Tuning a minibinder against the alkyl hydroperoxide reductase AhpD

The chemical problem at this site on AhpD, an alkyl hydroperoxide reductase from Rhodobacterales, is that greasy side chains lie interspersed with arginines. A binder has to cover the nonpolar surface while accommodating charged groups that are costly to take out of water.

The target sequence: MTRIAEVAPEHATGAVSETYAAIARTLGRVPNMARVMGTQPIYLDIYMMMRAKIAEGRLDARIREAIAVTISAENGCDYCEAAHATTAIRAFDTPGDEVDAWRCATSSDPALAPVLALARRLNETRGALEDGDLEAARAAGLSDADIIEVLGVVVMNIATNYLNRLARTDLDFPSPQDVVK

The starting binder, a 74-residue minibinder: DLLNDFEVGVLRAFVDNGLFADNPDFRKLAAALRRYDDDPTEATLRELDSHHRKLMKESPEYKAAFAKSYSAFT

This is the structural model for those sequences.
């Protein structure tokens, strides 16, 4: 049961109503997370802007979903993990055992594995990577721009992880258990 | 696993936005969506799901759009 107020689409006004309309044009609905964010419109606006800018980056959508699964599992956000695992499986045809690997910051894809390891370390250290972590990312071929982009995706997921854990946002996706089976 | 409510919403958004209107397989999906909306049963959902699966398999553009919509907010 959600413990933070939500703004239902039928009660939304002004900028929140406009943002909800934009979300609904893409998704056909306003997800529960957006209804929580709409309670403080500046948080919703910041998140929408961050999403839009990160989507222009060099990391493709599948890599971003893998990072999201890793970080959401690490931070214990059930809403986020259900959403990202579902997307990985249903939209990107990711095998369930690969999604399980992502939850542990690993991957069978050697190009993806170091990205997830970096993302996990950024989250665990709260940005204070050890020199060895940075060296490993560089040895794997990540430029400084790539590393900063991974940080951006991590922070974006922390913003949703913390929001949904604070609010105990109700799932409007299959549970993580249902998705992996 | 059949389409969940979130995914049906994405398909409804495709129809409402006029996407893939020239694709005959998508027009069949749109008709199936109307039948599901009029009478939401497992049978009408299975029909809708079958058209969705065909498009996911056969249309790279549809598959890309579906993935983009899934990742658009979360």
């Amino acid at each position: 049961m959600t413990r933070i107020a939500e703004v239902a689409p039928e009660h939304a006004t002004g900028a929140v109503s406009e943002t909800y309309a934009a979300i609904a044009r893409t998704l056909g609905r306003v997800p529960n997370m957006a209804r929580v964010m709409g309670t403080q419109p500046i948080y919703l606006d910041i998140y929408m802007m961050m999403r839009a800018k990160i989507a222009e980056g060099r990391l493709d959508a599948r890599i971003r979903e893998a990072i999201a699964v890793t970080i959401s599992a690490e931070n214990g956000c059930d809403y986020c993990e259900a959403a990202h695992a579902t997307t990985a499986i249903r939209a990107f045809d990711t095998p369930g055992d690969e999604v399980d690997a992502w939850r542990c910051a690993t991957s069978s894809d050697p190009a993806l594995a170091p990205v997830l390891a970096l993302a996990r370390r950024l989250n665990e250290t709260r940005g204070a990577l050890e020199d060895g972590d940075l060296e490993a990312a560089r040895a794997a071929g990540l430029s400084d721009a790539d590393i900063i982009e991974v940080l951006g995706v991590v922070v974006m997921n922390i913003a949703t992880n913390y929001l949904n854990r604070l609010a105990r946002t109700d799932l409007d996706f299959p549970s993580p258990q249902d998705v992996v089976k | 696993d059949l389409l969940n409510d979130f995914e049906v919403g994405v398909l409804r958004a495709f129809v409402d936005n006029g996407l893939f209107a020239d694709n005959p397989d998508f027009r069949k999906l749109a008709a199936a969506l109307r039948r599901y909306d009029d009478d939401p049963t497992e049978a009408t959902l299975r029909e809708l799901d079958s058209h969705h699966r065909k498009l996911m398999k056969e249309s790279p553009e549809y598959k890309a759009a579906f993935a983009k919509s899934y990742s658009a907010f979360t």

All structures and binding changes here are computed, and none has been confirmed by measurement. At the start, the binder's first helix lies against target residues Arg25 to Leu27, its fourth helix meets target Thr86 to Asp93, and its tail reaches a nonpolar pocket lined by target Ile23, Pro31 and Met48. Each step mutates the best binder so far, the current lead, and is compared with it.

Carrying leucine in place of Asn4 and serine in place of Gly9, the binder is predicted to bind better than the starting design. Asn4, in the opening loop, only grazes the target, whereas leucine rests against target Arg90, whose long stem offers nonpolar surface. Ser9, in the first helix, settles against target Gly28 and Arg29, which glycine hardly reaches. Either could be responsible, and both enter the current lead.

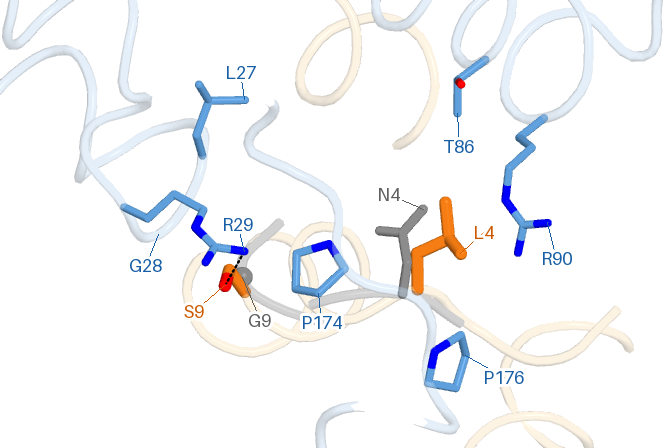
Leucine in place of Asn4 and serine in place of Gly9 near target Gly28, Arg29 and Arg90, with old side chains gray, new ones orange and target residues blue. Only one of the repeated predictions is pictured each time, with dashes for its possible hydrogen bonds; the text follows the consensus of the predictions, so the two can differ.

The predicted binding call for methionine in place of Phe6 and valine in place of Ala72 is a loss. Methionine, in the first helix, touches more target residues than the ring, adding Leu27 and Asp172, but is more flexible. Val72, at the end of the fourth helix, lacks alanine's backbone hydrogen bond to target Arg51, and its branching suits a helix poorly. The blame cannot be divided, and neither is kept.

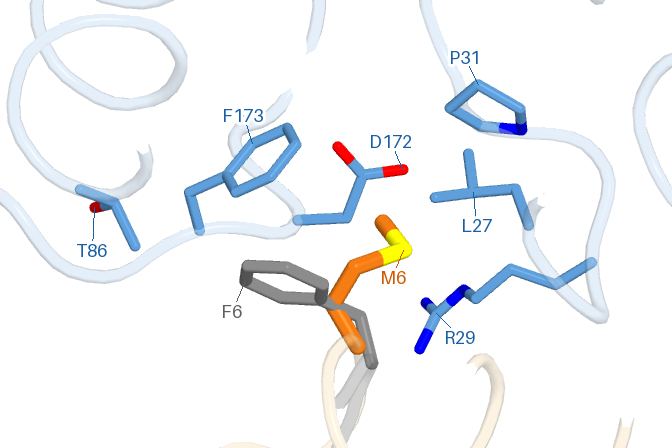
Methionine in place of Phe6, with target Leu27, Arg29, Asp172 and Phe173.

With aspartate in place of Leu4, the modelled complex forms less readily. Nonpolar contact with target Arg90 gives way to a salt bridge, which looks attractive on paper. However, binder Glu7 already pairs with that arginine, so another acid may add too little to repay the lost packing. Leucine stays.

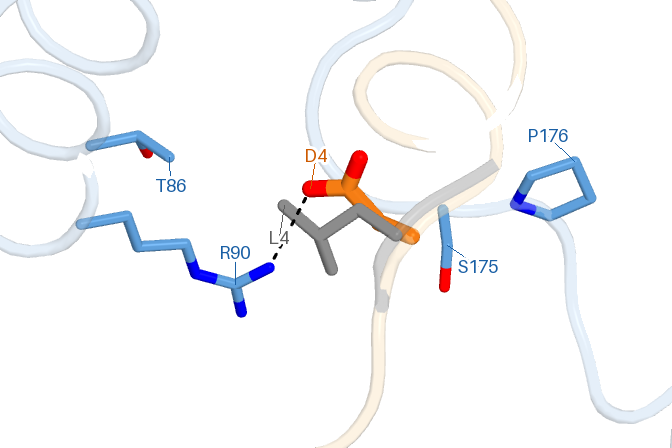
Aspartate in place of Leu4, beside target Thr86 and Arg90.

With threonine in place of Tyr36, glutamine in place of Lys63 and glycine in place of Ala72, the design is expected to prove an inferior binder. Position 36 has no lasting target contact either way. Gln63 trades a salt bridge with target Asp93 for a hydrogen bond to the backbone of target Ala91. Gly72 keeps the bond to target Arg51 but no longer touches target Thr26. Lost charge pairing and a looser helix are both plausible causes, and the set is dropped.

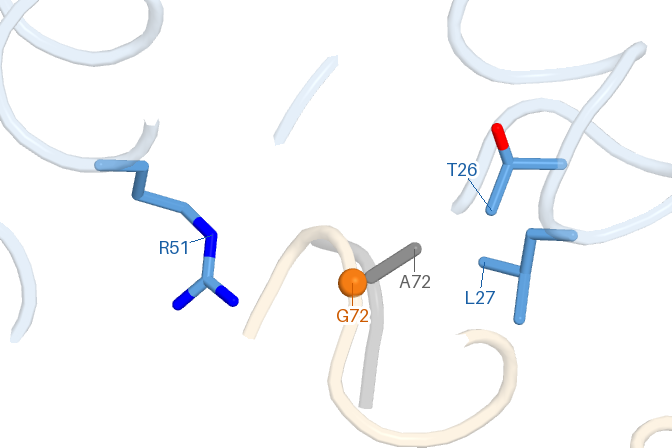
Glycine in place of Ala72, with target Thr26, Leu27 and Arg51.

Once valine is introduced in place of Glu7, methionine in place of Leu45 and leucine in place of Phe73, the predicted interaction weakens sharply. Val7 still touches target Arg90 but cannot form the salt bridge, and position 45 is away from the interface. In the tail, Phe73 spans the pocket, while leucine loses target Met33, Ala34 and Leu44. An underfilled pocket and the missing charge pair probably both cost something. The current lead stands.

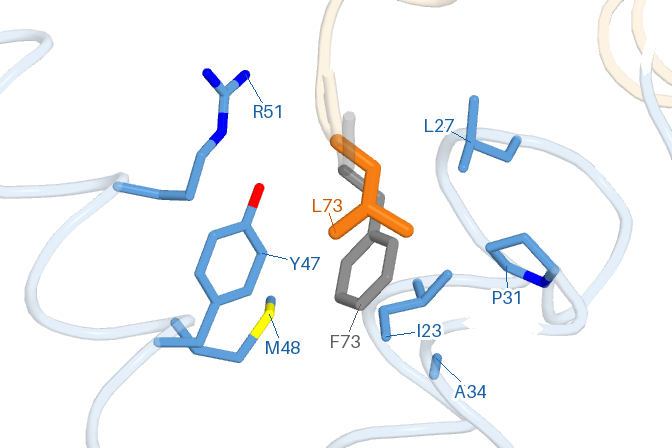
Leucine in place of Phe73, among target Ile23, Leu27, Pro31, Ala34 and Met48.

It would seem that glycine in place of Ala13 leaves predicted affinity much lower. Alanine, in the first helix, only brushes target Ala24 to Gly28, and glycine retains just a faint touch on target Arg25. Such light contacts hardly explain so large an effect. Glycine may destabilize the helix where it meets the target, and alanine is retained.

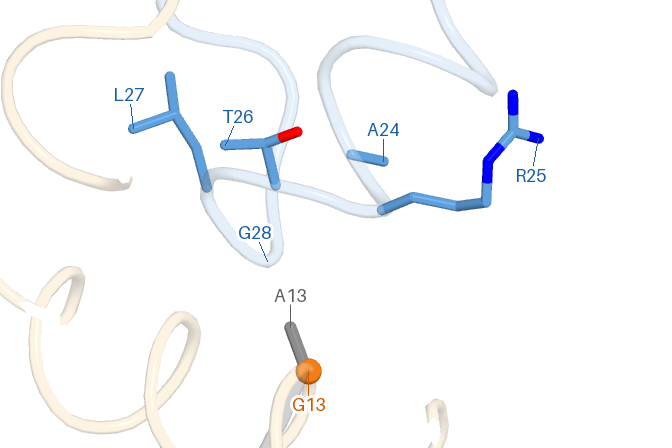
Glycine in place of Ala13, opposite target Ala24 to Gly28.

Carrying proline in place of Thr74, the binder is impaired in predicted binding. This terminal threonine touches target Ala83 and makes backbone hydrogen bonds to target Tyr47 and His84. Proline replaces these with contact on target Met33, while neighbouring binder Phe73 loses its hold on target Leu44 and its hydrogen bond to target Tyr47. The rigid ring likely distorts the tail, and it is not adopted.

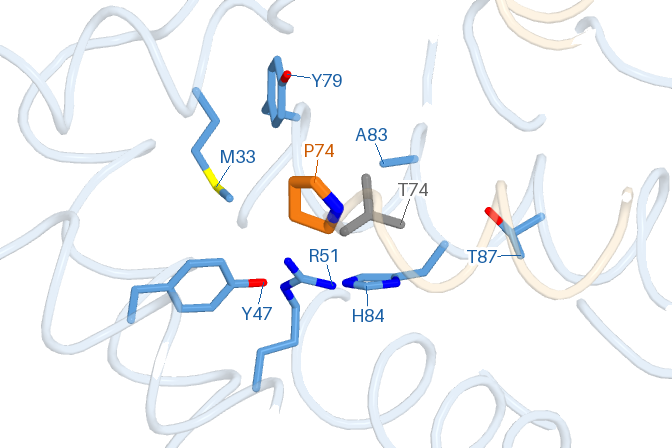
Proline in place of Thr74, with target Met33, Tyr47, Ala83 and His84.

For proline in place of Asp5 and leucine in place of Ala72, the computed binding call is a loss. Pro5 gives up a salt bridge with target Arg29. Leu72 gains contact with target Ile23 and Leu27, but binder Phe73 shifts away from target Ile23 and Ala34. Leucine may be crowding its neighbour in the pocket, though the lost salt bridge could matter as well. Both are discarded.

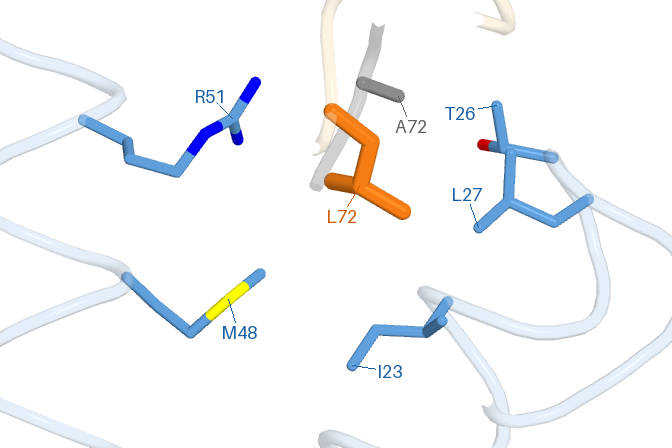
Leucine in place of Ala72, with target Ile23, Thr26, Leu27 and Arg51.

Upon substituting glycine in place of Asp5, valine in place of Phe6 and glutamine in place of Glu42, the complex is predicted to form less readily. The salt bridge from position 5 to target Arg29 disappears again. Val6 meets target Arg29 and Phe173 as the ring does, though presumably over less area, and position 42 stays clear of the target. No single cause is isolated, and the current lead remains.

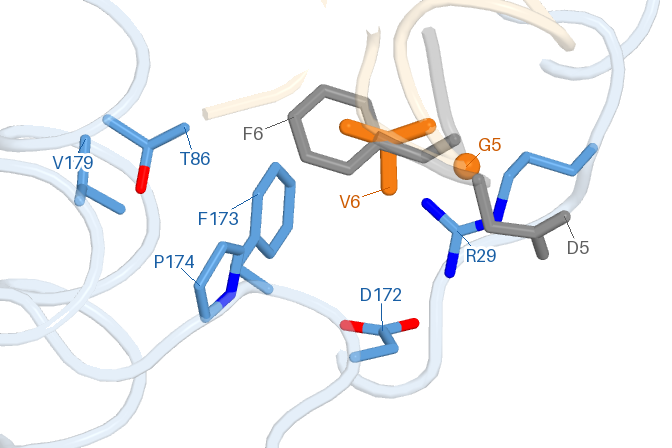
Valine in place of Phe6 and glycine in place of Asp5, near target Arg29 and Phe173.

With arginine in place of Leu3 and isoleucine in place of Tyr70, the model points to a far inferior binder. Arg3 brings positive charge close to target Arg90, and binder Leu2 and Leu4 both lose their contacts with that residue. Tyr70, on the fourth helix, covers target Thr86, Thr87, Arg90 and Ala91, whereas isoleucine reaches only Thr87 and Ala91. Both mutations appear to undermine the same patch, and neither is kept.

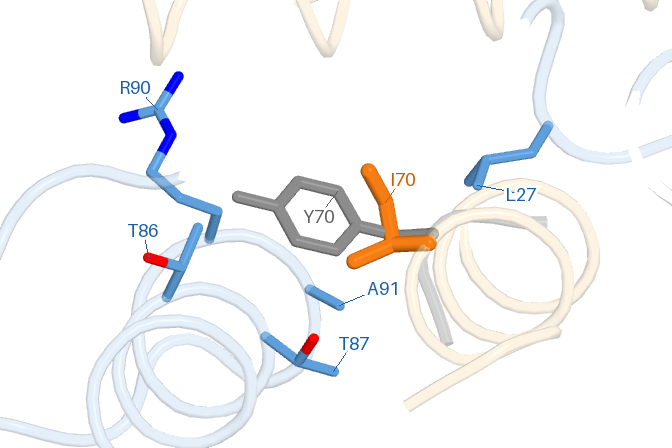
Isoleucine in place of Tyr70, with target Thr86, Thr87, Arg90 and Ala91.

Once phenylalanine is introduced in place of Thr74, the predicted interaction strengthens. The ring keeps threonine's contact with target Ala83 and extends to target Pro31, Met33, Tyr79 and Phe173. Burying this nonpolar surface apparently outweighs losing threonine's backbone hydrogen bonds to target Tyr47 and His84, along with binder Phe73's contact with target Leu44. Phe74 joins the current lead.

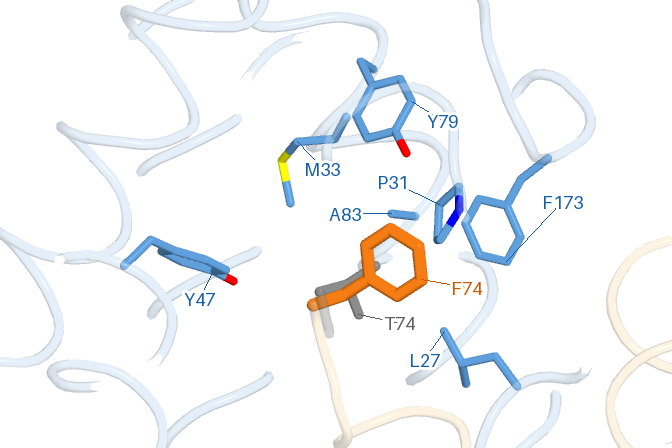
Phenylalanine in place of Thr74, among target Pro31, Met33, Tyr79, Ala83 and Phe173.

Lysine in place of Arg34 would seem to leave computed affinity about where it was. Neither side chain, on the second helix, makes lasting contact with the target, and the charge is preserved. The current lead keeps arginine.

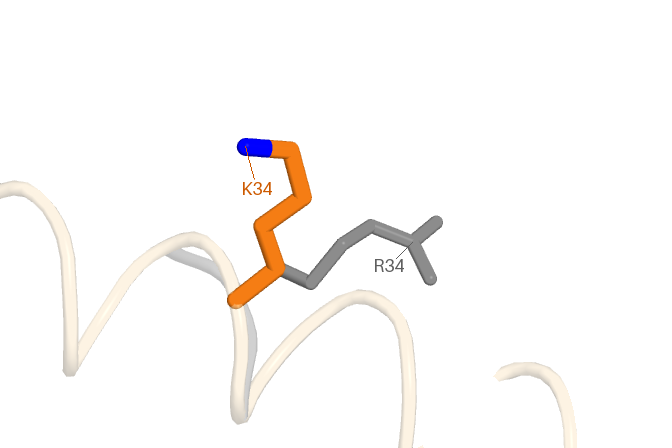
Lysine in place of Arg34, with no target residue close enough to be drawn.

Carrying glycine in place of Asp1, alanine in place of Phe6 and proline in place of Ser71, the binder is severely impaired in predicted binding. Position 1 is marginal either way. Ala6 holds target Leu27 but loses target Arg29 and Phe173. Ser71 sits loosely near target Arg51, whereas proline lies against target Thr26 and Leu27, suggesting a shifted pose. Losing the ring and straining the fourth helix could each contribute, and the set is rejected.

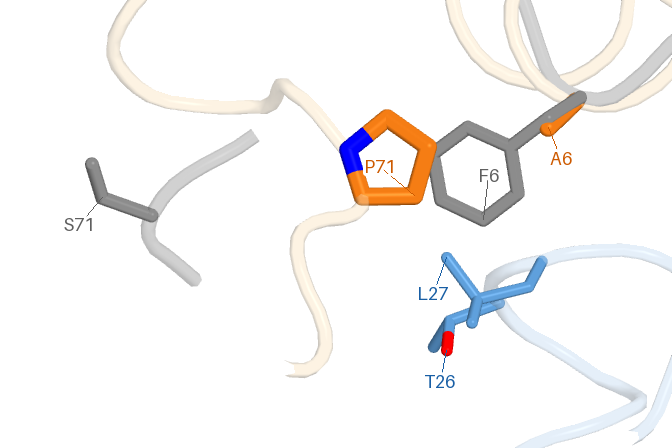
Alanine in place of Phe6 and proline in place of Ser71 near target Thr26 and Leu27, with the old binder laid onto the new pose.

The predicted binding call for alanine in place of Asp16, phenylalanine in place of Tyr62 and arginine in place of Ser69 is a gain. Serine, on the fourth helix, scarcely reaches the target, but the longer arginine lies along target Thr26 and hydrogen-bonds to its backbone. A few contacts lapse elsewhere, including binder Phe74's with target Met33. Arg69 is the most visible explanation, although Ala16 and Phe62, which make no lasting target contact, could help through the fold. All three are carried forward.

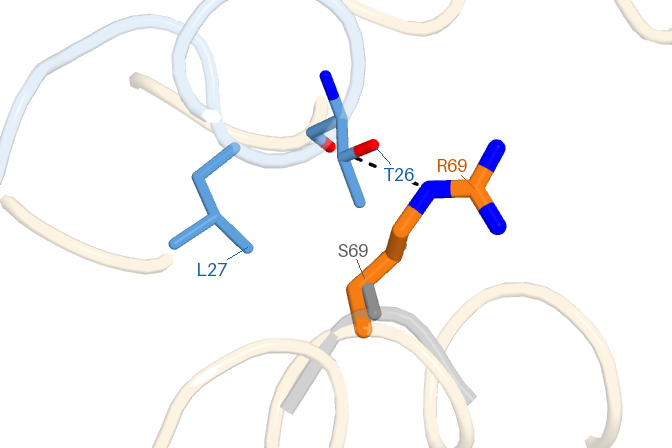
Arginine in place of Ser69, beside target Thr26 and Leu27.

With threonine in place of Leu2, asparagine in place of Leu4 and asparagine in place of Ser71, the modelled complex forms much less readily. Position 2 loses its backbone hydrogen bond to target Arg90, though binder Asp1 picks one up. Asn4 keeps target Pro174 but lets go of Arg90, and Asn71 preserves the backbone bond to target Arg51. A weaker grip on Arg90 would fit the aspartate result at position 4, but is not isolated here. The current lead is unchanged.

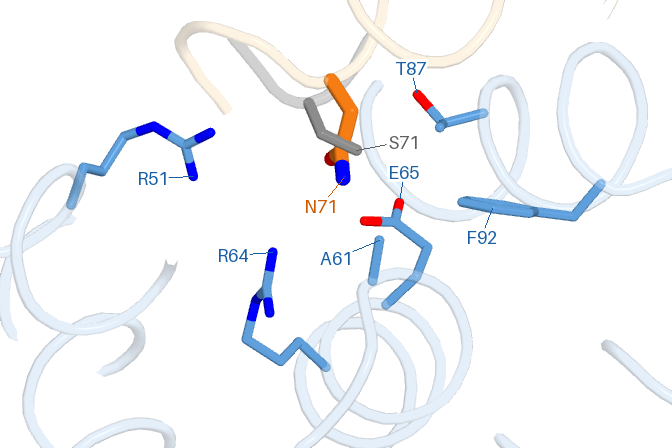
Asparagine in place of Ser71, near target Arg51, Thr87 and Phe92.

With phenylalanine in place of Val10 and asparagine in place of Phe73 installed, the design is predicted to be a far inferior binder. Phe10 keeps valine's packing and backbone hydrogen bond with target Leu27. Asn73 abandons the pocket and the backbone bonds to target Tyr47 and Arg51, moving to target Leu27, Arg29 and Phe173. A small polar group in place of the buried ring is the likelier culprit, and neither mutation is kept.

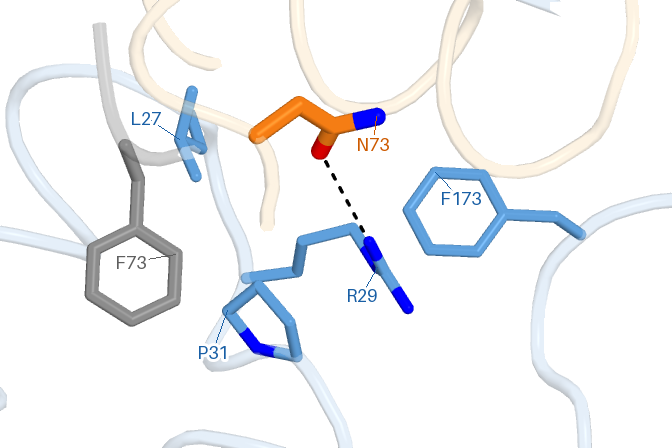
Asparagine in place of Phe73 near target Leu27, Arg29 and Phe173, with the old binder laid onto the new pose.

Once lysine is introduced in place of Asp1 and leucine in place of Phe20, the computed interaction weakens greatly. Position 1 only skims the target, and position 20 has no lasting contact with it, so the contacts do not explain this result. Positive charge near target Arg90 or poorer packing within the binder might be responsible. Both are left out.

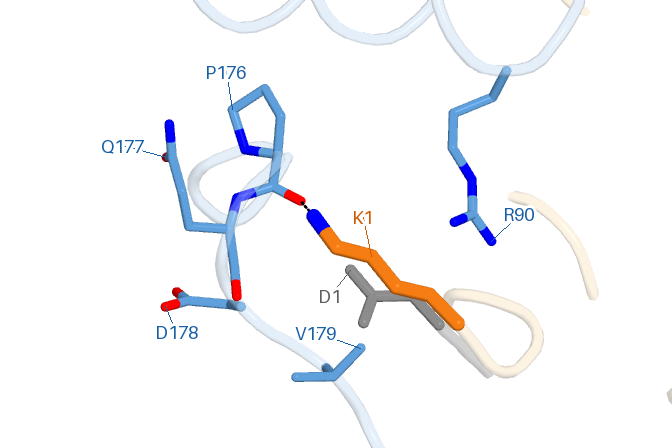
Lysine in place of Asp1, near target Arg90, Asp178 and Val179.

The best design overall carries Leu4, Ser9, Ala16, Phe62, Arg69 and Phe74. It is predicted to bind far better than the start, with a confidently modelled interface.

Its sequence: DLLLDFEVSVLRAFVANGLFADNPDFRKLAAALRRYDDDPTEATLRELDSHHRKLMKESPEFKAAFAKRYSAFF

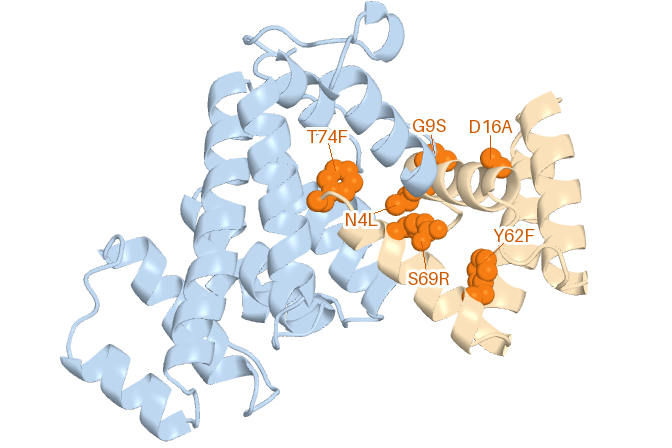
The whole final complex, with the target pale blue, the binder pale orange and side chains that differ from the start as orange spheres.

For this target, the predictions favor an aromatic tail: binder Phe73 in the pocket around target Ile23, Pro31 and Met48, and binder Phe74 against target Tyr79, Ala83 and Phe173. Around target Arg90 they favor nonpolar cover from binder Leu4 and Tyr70, with binder Glu7 as the acidic partner. Along target Thr26 to Arg29, the preferred binder offers Phe6, Ser9, Val10, Ala13 and the long hydrogen-bond donor Arg69. It also keeps Lys63 opposite target Asp93, and the small Ser71 and Ala72 with their backbone bonds to target Arg51.

The clearest things to avoid, each predicted to hurt on its own, are aspartate at binder position 4, glycine at 13 and proline at 74. The predictions also lean against shrinking the binder's rings at 6, 70 and 73, removing its charges at 5, 7 and 63, and adding positive charge near target Arg90, although that evidence comes only from combined mutations.